Designing a minibinder for a bacterial protein tyrosine phosphatase

This site on a bacterial protein tyrosine phosphatase is made mostly of loops, where acidic and basic side chains mingle with exposed backbone and a few nonpolar groups. A binder must cover the nonpolar patches while offering partners to the polar atoms it shields from water.

Target sequence: MAKTSGSSPIYVDFLDPADTGLSGGIGLTIAPGKKDGLSARDLEADLQRLRDHYHCDLLVSLMEPHEYEWLGMADLFDRARAWGVATVHFPIVDVDAPKPDEMPEFSKLVEQILTTARAGKTVVIHCRGGLGRSGTVAAACLVALGHQPADAIERVRSARPGAVESSTQERWVHSYSEARIAQR

Starting binder, 64 residues: MIRWFKAYAKGNDDPEGSYAVKYKDGIYYLYKQNDEGPWDKTELTPEEFEAFVKDNKLIVEELR

Predicted starting complex, target first:
């Protein structure tokens, strides 16, 4: 049976506040409204739950443009706006990491997430499954907050099992840590 | 020391055939990859995990 928004309400795993030290939240979840062979989710119900139950102020969406069509989510950004949820789109190739020349823009994304969470607001990060690409961004946020890269990855995996799904994604978190050190 | 793996059936793109696996202190913790939360998990001894992998013909890859 396909999972629905009614039978399986959208679920957000948050980084432990003890690990972030921030008053706001940084969470990871699946693609809201995702329709594929095993999911028949309702975009409105998922966005309502993100807004009303999880208090999402900023939704960070990491999918490539074609994935929104493929998953029946072409209206994601318009519908999030209608619910009063701010959005940021930073496409990452599935099961992959950002390109090296995207490091400056990746760093800006991380800083936007952290600025939002420092202000006591809630950020929710998603890709298709909320594990690989989402875990990579979340781990980078912990690196920016002072965690060593290996520890950041372990903290994200403790919050959402199986997050950071590939060695390429793990290497990106290490590369991000190195780039931060080099920026002075 | 905590070790993480993914486990999946060869050639299977069905999310129900995929698992996140944590190993800590002699116990394997299985999490289904198609679970969206709250997470269902199963605790297995090494012998039980070996049997589970064999019975389901899974490929197990360590995440580094």
């Amino acid at each position: 049976m396909a999972k629905t928004s009614g039978s399986s309400p959208i679920y957000v795993d948050f980084l432990d506040p003890a690990d972030t030290g921030l008053s706001g939240g940084i969470g990871l979840t699946i693609a809201p409204g995702k329709k594929d062979g095993l999911s028949a989710r309702d975009l409105e119900a998922d966005l309502q739950r993100l807004r009303d139950h999880y208090h999402c102020d900023l939704l960070v969406s990491l999918m490539e443009p074609h994935e929104y069509e493929w998953l029946g989510m072409a209206d994601l950004f318009d519908r999030a706006r209608a619910w009063g949820v701010a959005t940021v789109h930073f496409p990452i190739v599935d099961v992959d990491a950002p390109k090296p020349d995207e490091m400056p823009e990746f760093s800006k994304l991380v800083e936007q997430i952290l600025t939002t969470a420092r202000a006591g607001k809630t950020v929710v990060i998603h890709c298709r499954g909320g594990l690989g690409r989402s875990g990579t961004v979340a781990a980078a946020c912990l690196v920016a907050l002072g965690h060593q890269p290996a520890d950041a990855i372990e903290r994200v995996r403790s919050a959402r099992p199986g997050a950071v799904e590939s060695s390429t994604q793990e290497r990106w978190v290490h590369s991000y840590s190195e780039a931060r050190i080099a920026q002075r | 020391m905590i070790r993480w793996f993914k486990a999946y059936a060869k050639g299977n793109d069905d999310p129900e055939g995929s698992y996140a696996v944590k190993y800590k202190d002699g116990i394997y913790y299985l999490y289904k990859q198609n679970d969206e939360g709250p997470w269902d998990k199963t605790e297995l001894t090494p012998e039980e995990f070996e049997a589970f992998v064999k019975d389901n013909k899974l490929i197990v890859e360590e995440l580094r």

The structures here are computed, and every outcome comes from evaluating them rather than from measurement. Each trial mutates the incumbent, the best design so far, and is compared with it. Residues belong to the binder unless marked as the target's.

Trial 1. What does N34R/W39D/L63Y do to the starting design? Prediction: The combination is deleterious, and no reliable binding mode emerges. In strand 4, W39 hydrogen-bonds to target D13 and rests against target L131, R160 and P161. Aspartate would remove that broad ring and put an acid near another acid. It is the likeliest culprit, since N34 and L63 only graze the target, but it is not tested alone.

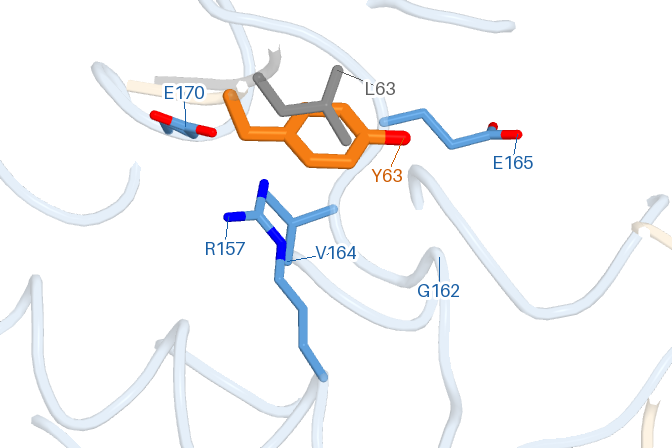
L63Y near target R157, V164, E165 and E170, with the old side chain gray, the new one orange and target residues blue. Only one of the repeated predictions is pictured each time, with dashes for its possible hydrogen bonds; only those that persist from model to model count as bonds in the text.

Trial 2. How does the loop mutation E16D fare? Prediction: It is neutral and is not kept. E16 only brushes target L38, and the shorter aspartate makes no lasting contact, so little seems to be at stake.

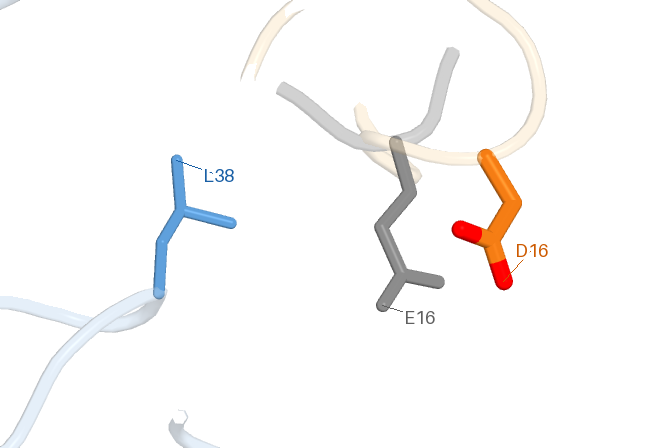
E16D beside target L38.

Trial 3. What follows from W4M/E36Q/G37A? Prediction: The set is strongly deleterious, leaving the binder's placement uncertain. W4, in strand 1, hydrogen-bonds to target E154 and covers target R157, P161 and G162; methionine has neither its ring nor its donor. Glutamine cannot keep E36's salt bridge to target R41, and alanine restricts the backbone at position 37. Any of these could contribute.

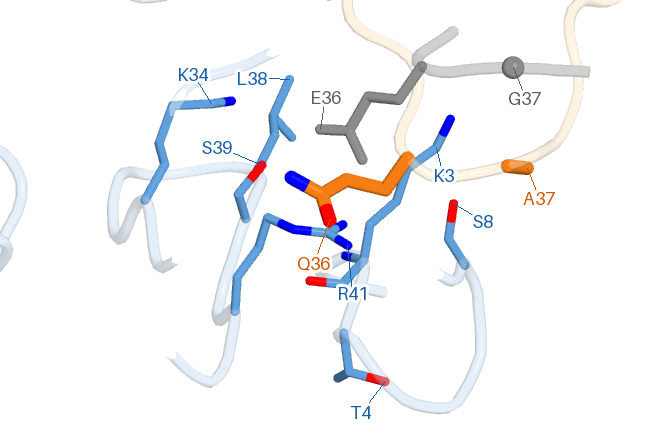
E36Q and G37A near target K3, S39 and R41, with the variant overlaid on the earlier pose.

Trial 4. What is the effect of E16S/E36N, both in loops? Prediction: The pair is beneficial and joins the incumbent. Position 36 gives up target K3, S39 and R41 to hydrogen-bond with the backbone of target S8, P9 and Y11 and lie against target I10 and I30. W39 loses its bond to target D13. Asparagine's short amide suits exposed backbone and probably explains the gain, as S16 makes no persistent contact.

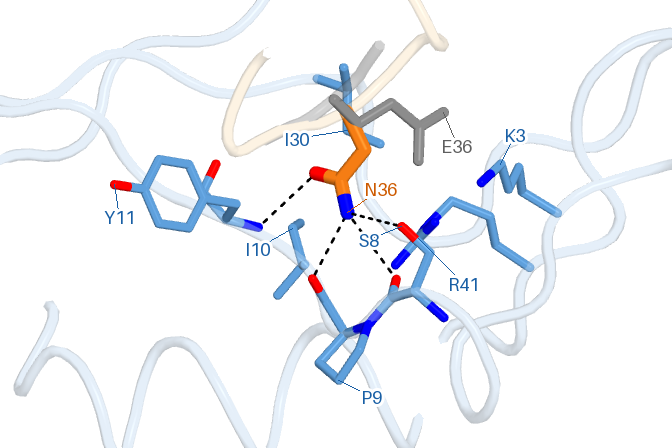
E36N with target S8, P9, I10, Y11 and R41.

Trial 5. How does S16N/L63W compare? Prediction: It is strongly deleterious, with no dependable model of the complex. S16 has no contact to lose, whereas L63, in the terminal loop, now lies against target R157 and G162. Tryptophan may be too bulky there, although an effect of N16 cannot be excluded.

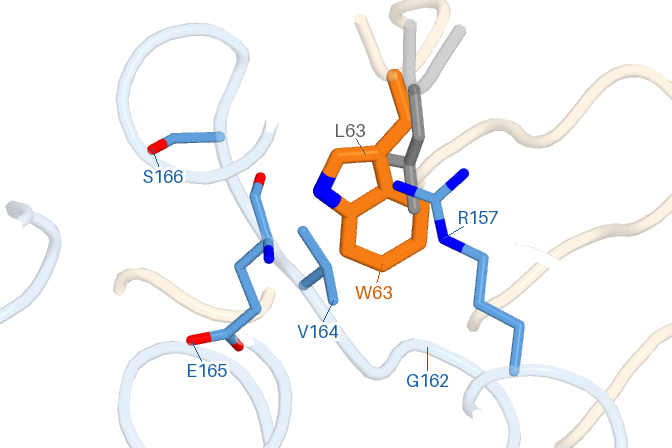
L63W near target R157, G162 and E165.

Trial 6. What happens with P15Y in the loop? Prediction: The mutation is neutral, so the incumbent stays. Proline's contact with target L38 disappears and tyrosine finds no stable partner. W39 regains its hydrogen bond to target D13, perhaps offsetting the loss.

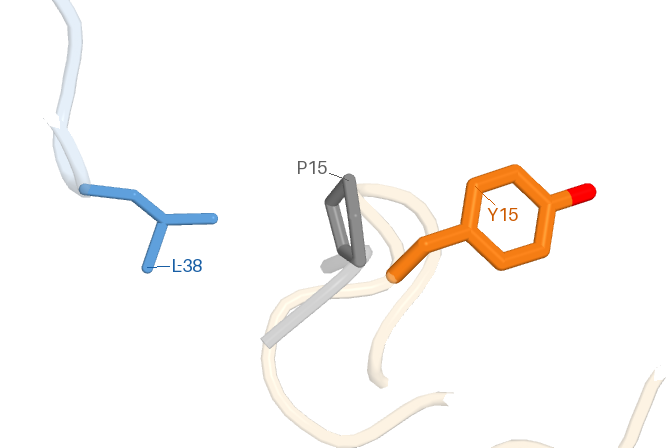
P15Y beside target L38.

Trial 7. Where does Y31H/Q33S/P38N leave the design? Prediction: Together these are deleterious. In strand 3, H31 still meets target P161, but with a smaller, more polar ring, and S33 loses glutamine's faint contact with target L131 and P161. In strand 4, N38 only skims target Y11, against which proline sat. Thinner nonpolar contact is a plausible cause.

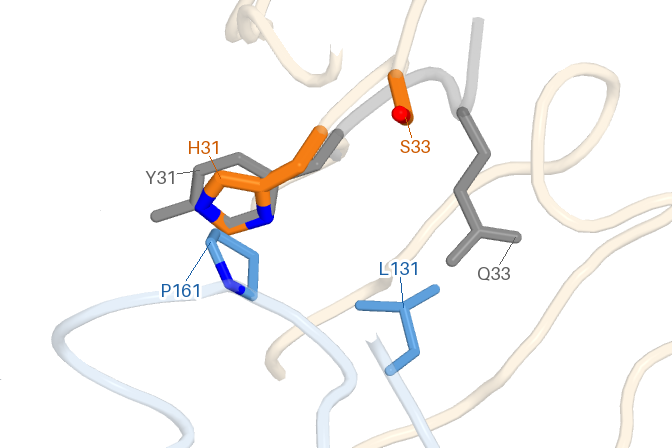
Y31H and Q33S with target L131 and P161.

Trial 8. What comes of S16T/P38F? Prediction: The result is neutral, and neither mutation is retained. Position 16 still has no regular partner, and phenylalanine, despite its size, hardly reaches target Y11. W4 gains contact with target G162, while D35 and N36 each lose a hydrogen bond. Extra bulk at 38 appears to add little.

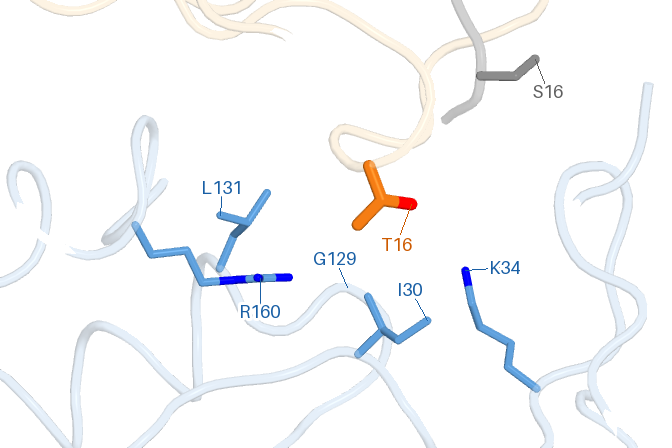
S16T near target I30, K34 and L131, with the old binder overlaid on the new pose.

Trial 9. How does the binder respond to A20S/L63V? Prediction: The effect is strongly deleterious, and the binding arrangement becomes unclear. A20, in strand 2, sets its methyl against target P161, where a hydroxyl may be unwelcome. Valine also has less reach than leucine toward target R157 and G162. The two effects cannot be separated.

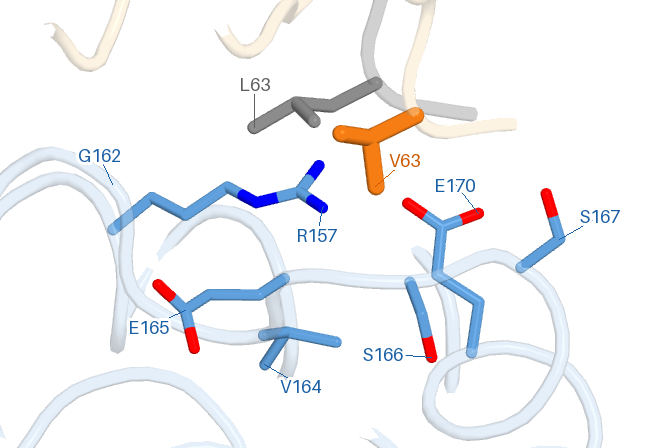
L63V near target R157, G162 and V164.

Trial 10. What does P15Q do? Prediction: It is neutral and is set aside. Glutamine trades proline's contact with target L38 for glancing approaches to target L38, L131 and E165. As with tyrosine, W39 recovers its bond to target D13.

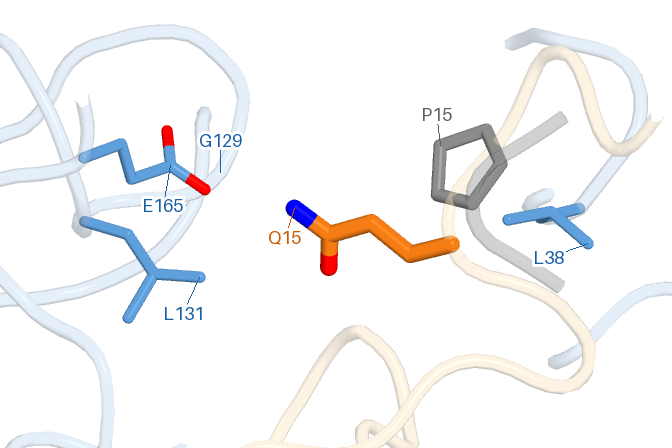
P15Q with target L38, L131 and E165.

Trial 11. What results from P15Y/Y31F/P38G? Prediction: The trio is strongly beneficial and is carried forward. Y15 now hydrogen-bonds to target K34 and lies against target R128 and G129. F31 keeps the contact with target P161, while G38 barely reaches target Y11. Q33 gains a bond to the backbone of target G129 and D35 gains bonds to target S8 and R41, although N36 loses some contacts. P15Y alone was neutral, so losing the hydroxyl at 31 or freeing the backbone at 38 may let the tyrosine settle.

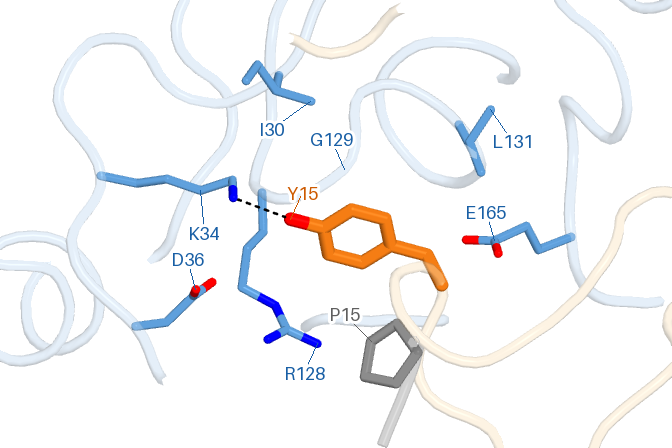
P15Y with target K34, R128 and G129.

Trial 12. How does K6R/F31L perform? Prediction: The pair is strongly deleterious, and no convincing complex forms in the model. K6, in strand 1, only grazes target E165, and arginine preserves its charge. Suspicion therefore falls on leucine, which cannot offer target P161 a flat aromatic face.

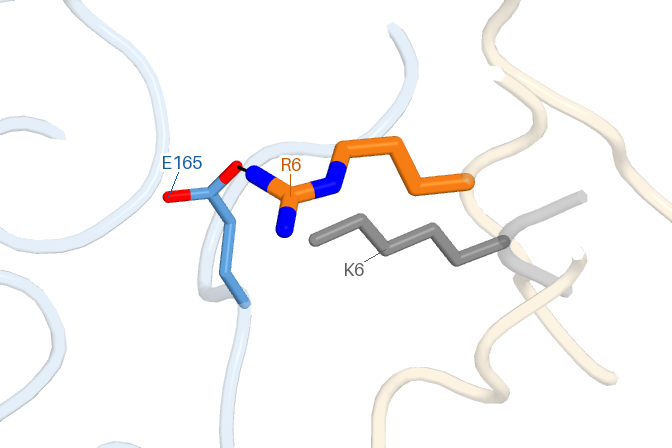
K6R beside target E165.

Trial 13. What about W4Y? Prediction: This mutation is deleterious. Tyrosine touches target E154 and R157 but loses the hydrogen bond to the former and the contact with target P161, while Y15 picks up target L131. Tryptophan's larger ring and the placement of its NH seem better matched to this surface.

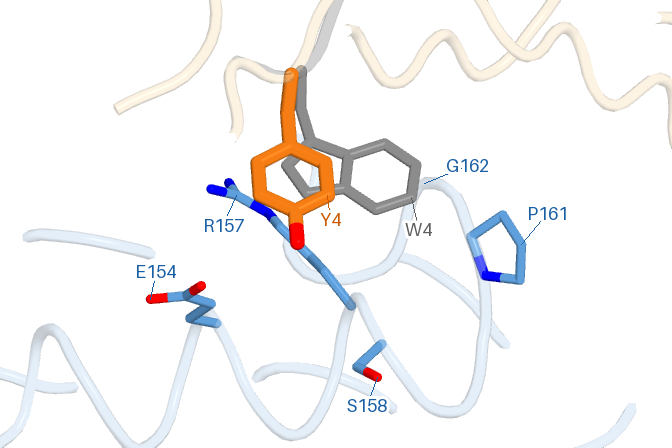
W4Y with target E154, R157 and P161.

Trial 14. What does A9V/Y15P/E50K bring? Prediction: The combination is deleterious. The binder shifts, and P15 meets target G129 and L131 but cannot hydrogen-bond to target K34. Q33 loses its bond to target G129, and new salt bridges from K6 and D14 apparently fail to compensate. Loop position 9 and helix position 50 have no sustained target contact before or after, which points toward the loss of tyrosine.

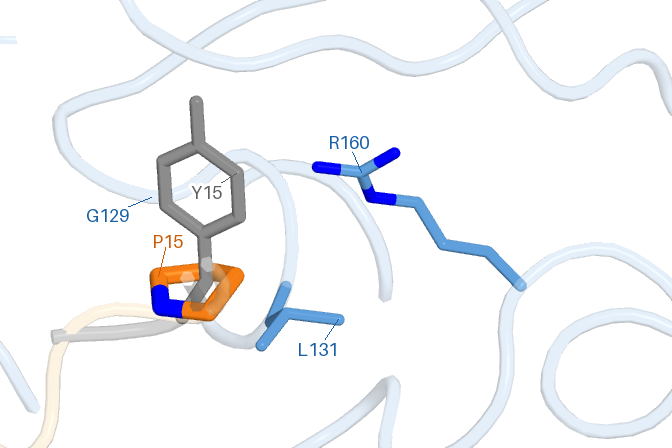
Y15P near target G129, L131 and R160, with the old binder overlaid on the new pose.

Trial 15. What is the outcome of N34K in strand 3? Prediction: It is beneficial and enters the incumbent. Neither asparagine nor lysine holds a contact with the target, and D35 loses a hydrogen bond to target S8. The contacts do not explain the gain.

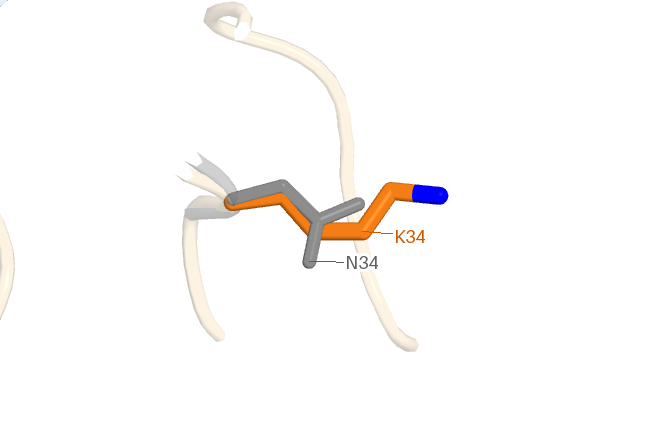
N34K, with no target residue near enough to be drawn.

Trial 16. How does F31E/W39F/R64K turn out? Prediction: It is strongly deleterious, with no trustworthy placement on the target. Glutamate puts a charge where a ring covered target P161. Phenylalanine at 39 offers less surface and no donor for target D13. Both look more consequential than changing terminal R64, which only brushes target R157 and E170.

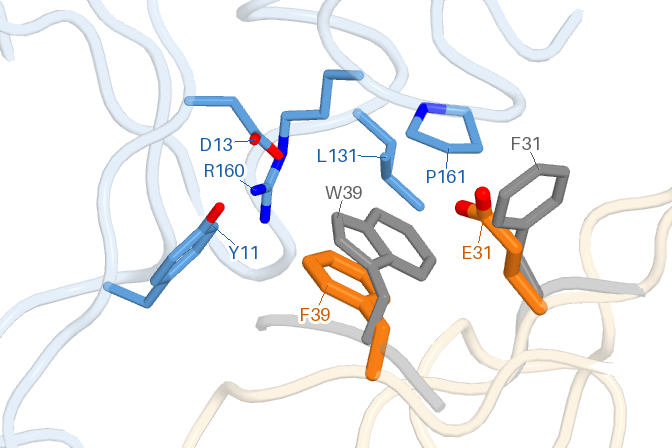
W39F and F31E near target D13, L131, R160 and P161, with the variant overlaid on the earlier pose.

Trial 17. What happens with Y15P/N36R? Prediction: These mutations are strongly deleterious, and the binder moves. Proline again forfeits the bond to target K34, while the long R36 abandons asparagine's hold on target S8 and P9 and only skims target Y11. D35 loses target S39 and R41, and D14 bridges to target K34 but approaches the like-charged target D36. Disturbing both loops probably compounds the damage.

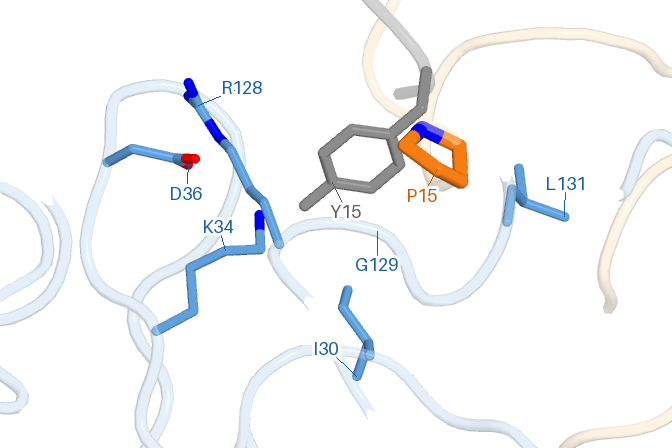
Y15P with target K34, R128, G129 and L131.

Trial 18. What is the effect of I2H/D35R, both in loops? Prediction: The pair is strongly deleterious. H2 keeps isoleucine's contact with target E154 and adds a hydrogen bond. R35 finds target L38 and keeps a backbone bond to target R41, but loses aspartate's salt bridges to target K34 and R41 and its bond to target S39. Reversing the charge beside two basic residues is the likely cause.

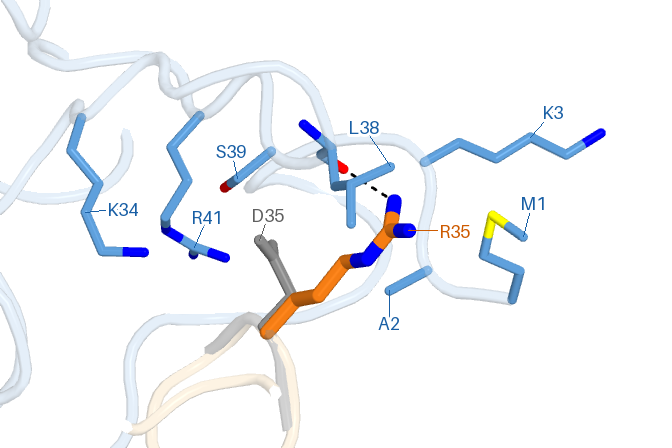
D35R with target K34, L38, S39 and R41.

The best design overall comes from trial 15 and carries P15Y/E16S/Y31F/N34K/E36N/P38G. Its interface is modelled with confidence, and it is predicted to be a large improvement on the start.

Final binder: MIRWFKAYAKGNDDYSGSYAVKYKDGIYYLFKQKDNGGWDKTELTPEEFEAFVKDNKLIVEELR

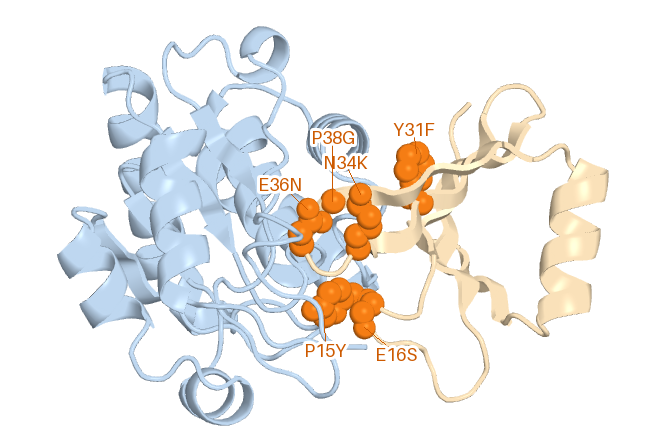
The final complex, with the target pale blue, the binder pale orange and side chains that differ from the start as orange spheres.

For this target, the predictions favor a nonpolar cluster around target P161, made of W4, A20, F31 and W39. The tryptophans also donate hydrogen bonds, W4 to target E154 and W39 to target D13. L63 rests on target G162 at the edge.

Around that cluster, they favor asparagine at 36 for the target backbone at P9 and Y11, an acid at 35 for target K34 and R41, and glutamine at 33 for the backbone of target G129. Tyrosine at 15 reaches target K34 and R128 when accompanied by F31 and G38. Lysine is preferred to asparagine at 34, for reasons that remain unclear.

The predictions argue against shrinking either tryptophan, losing the ring at 31, making 20 polar, resizing L63, returning 15 to proline or placing arginine at 35 or 36. Of these warnings, only the one for W4 rests on a single mutation; the others are inferred from combinations.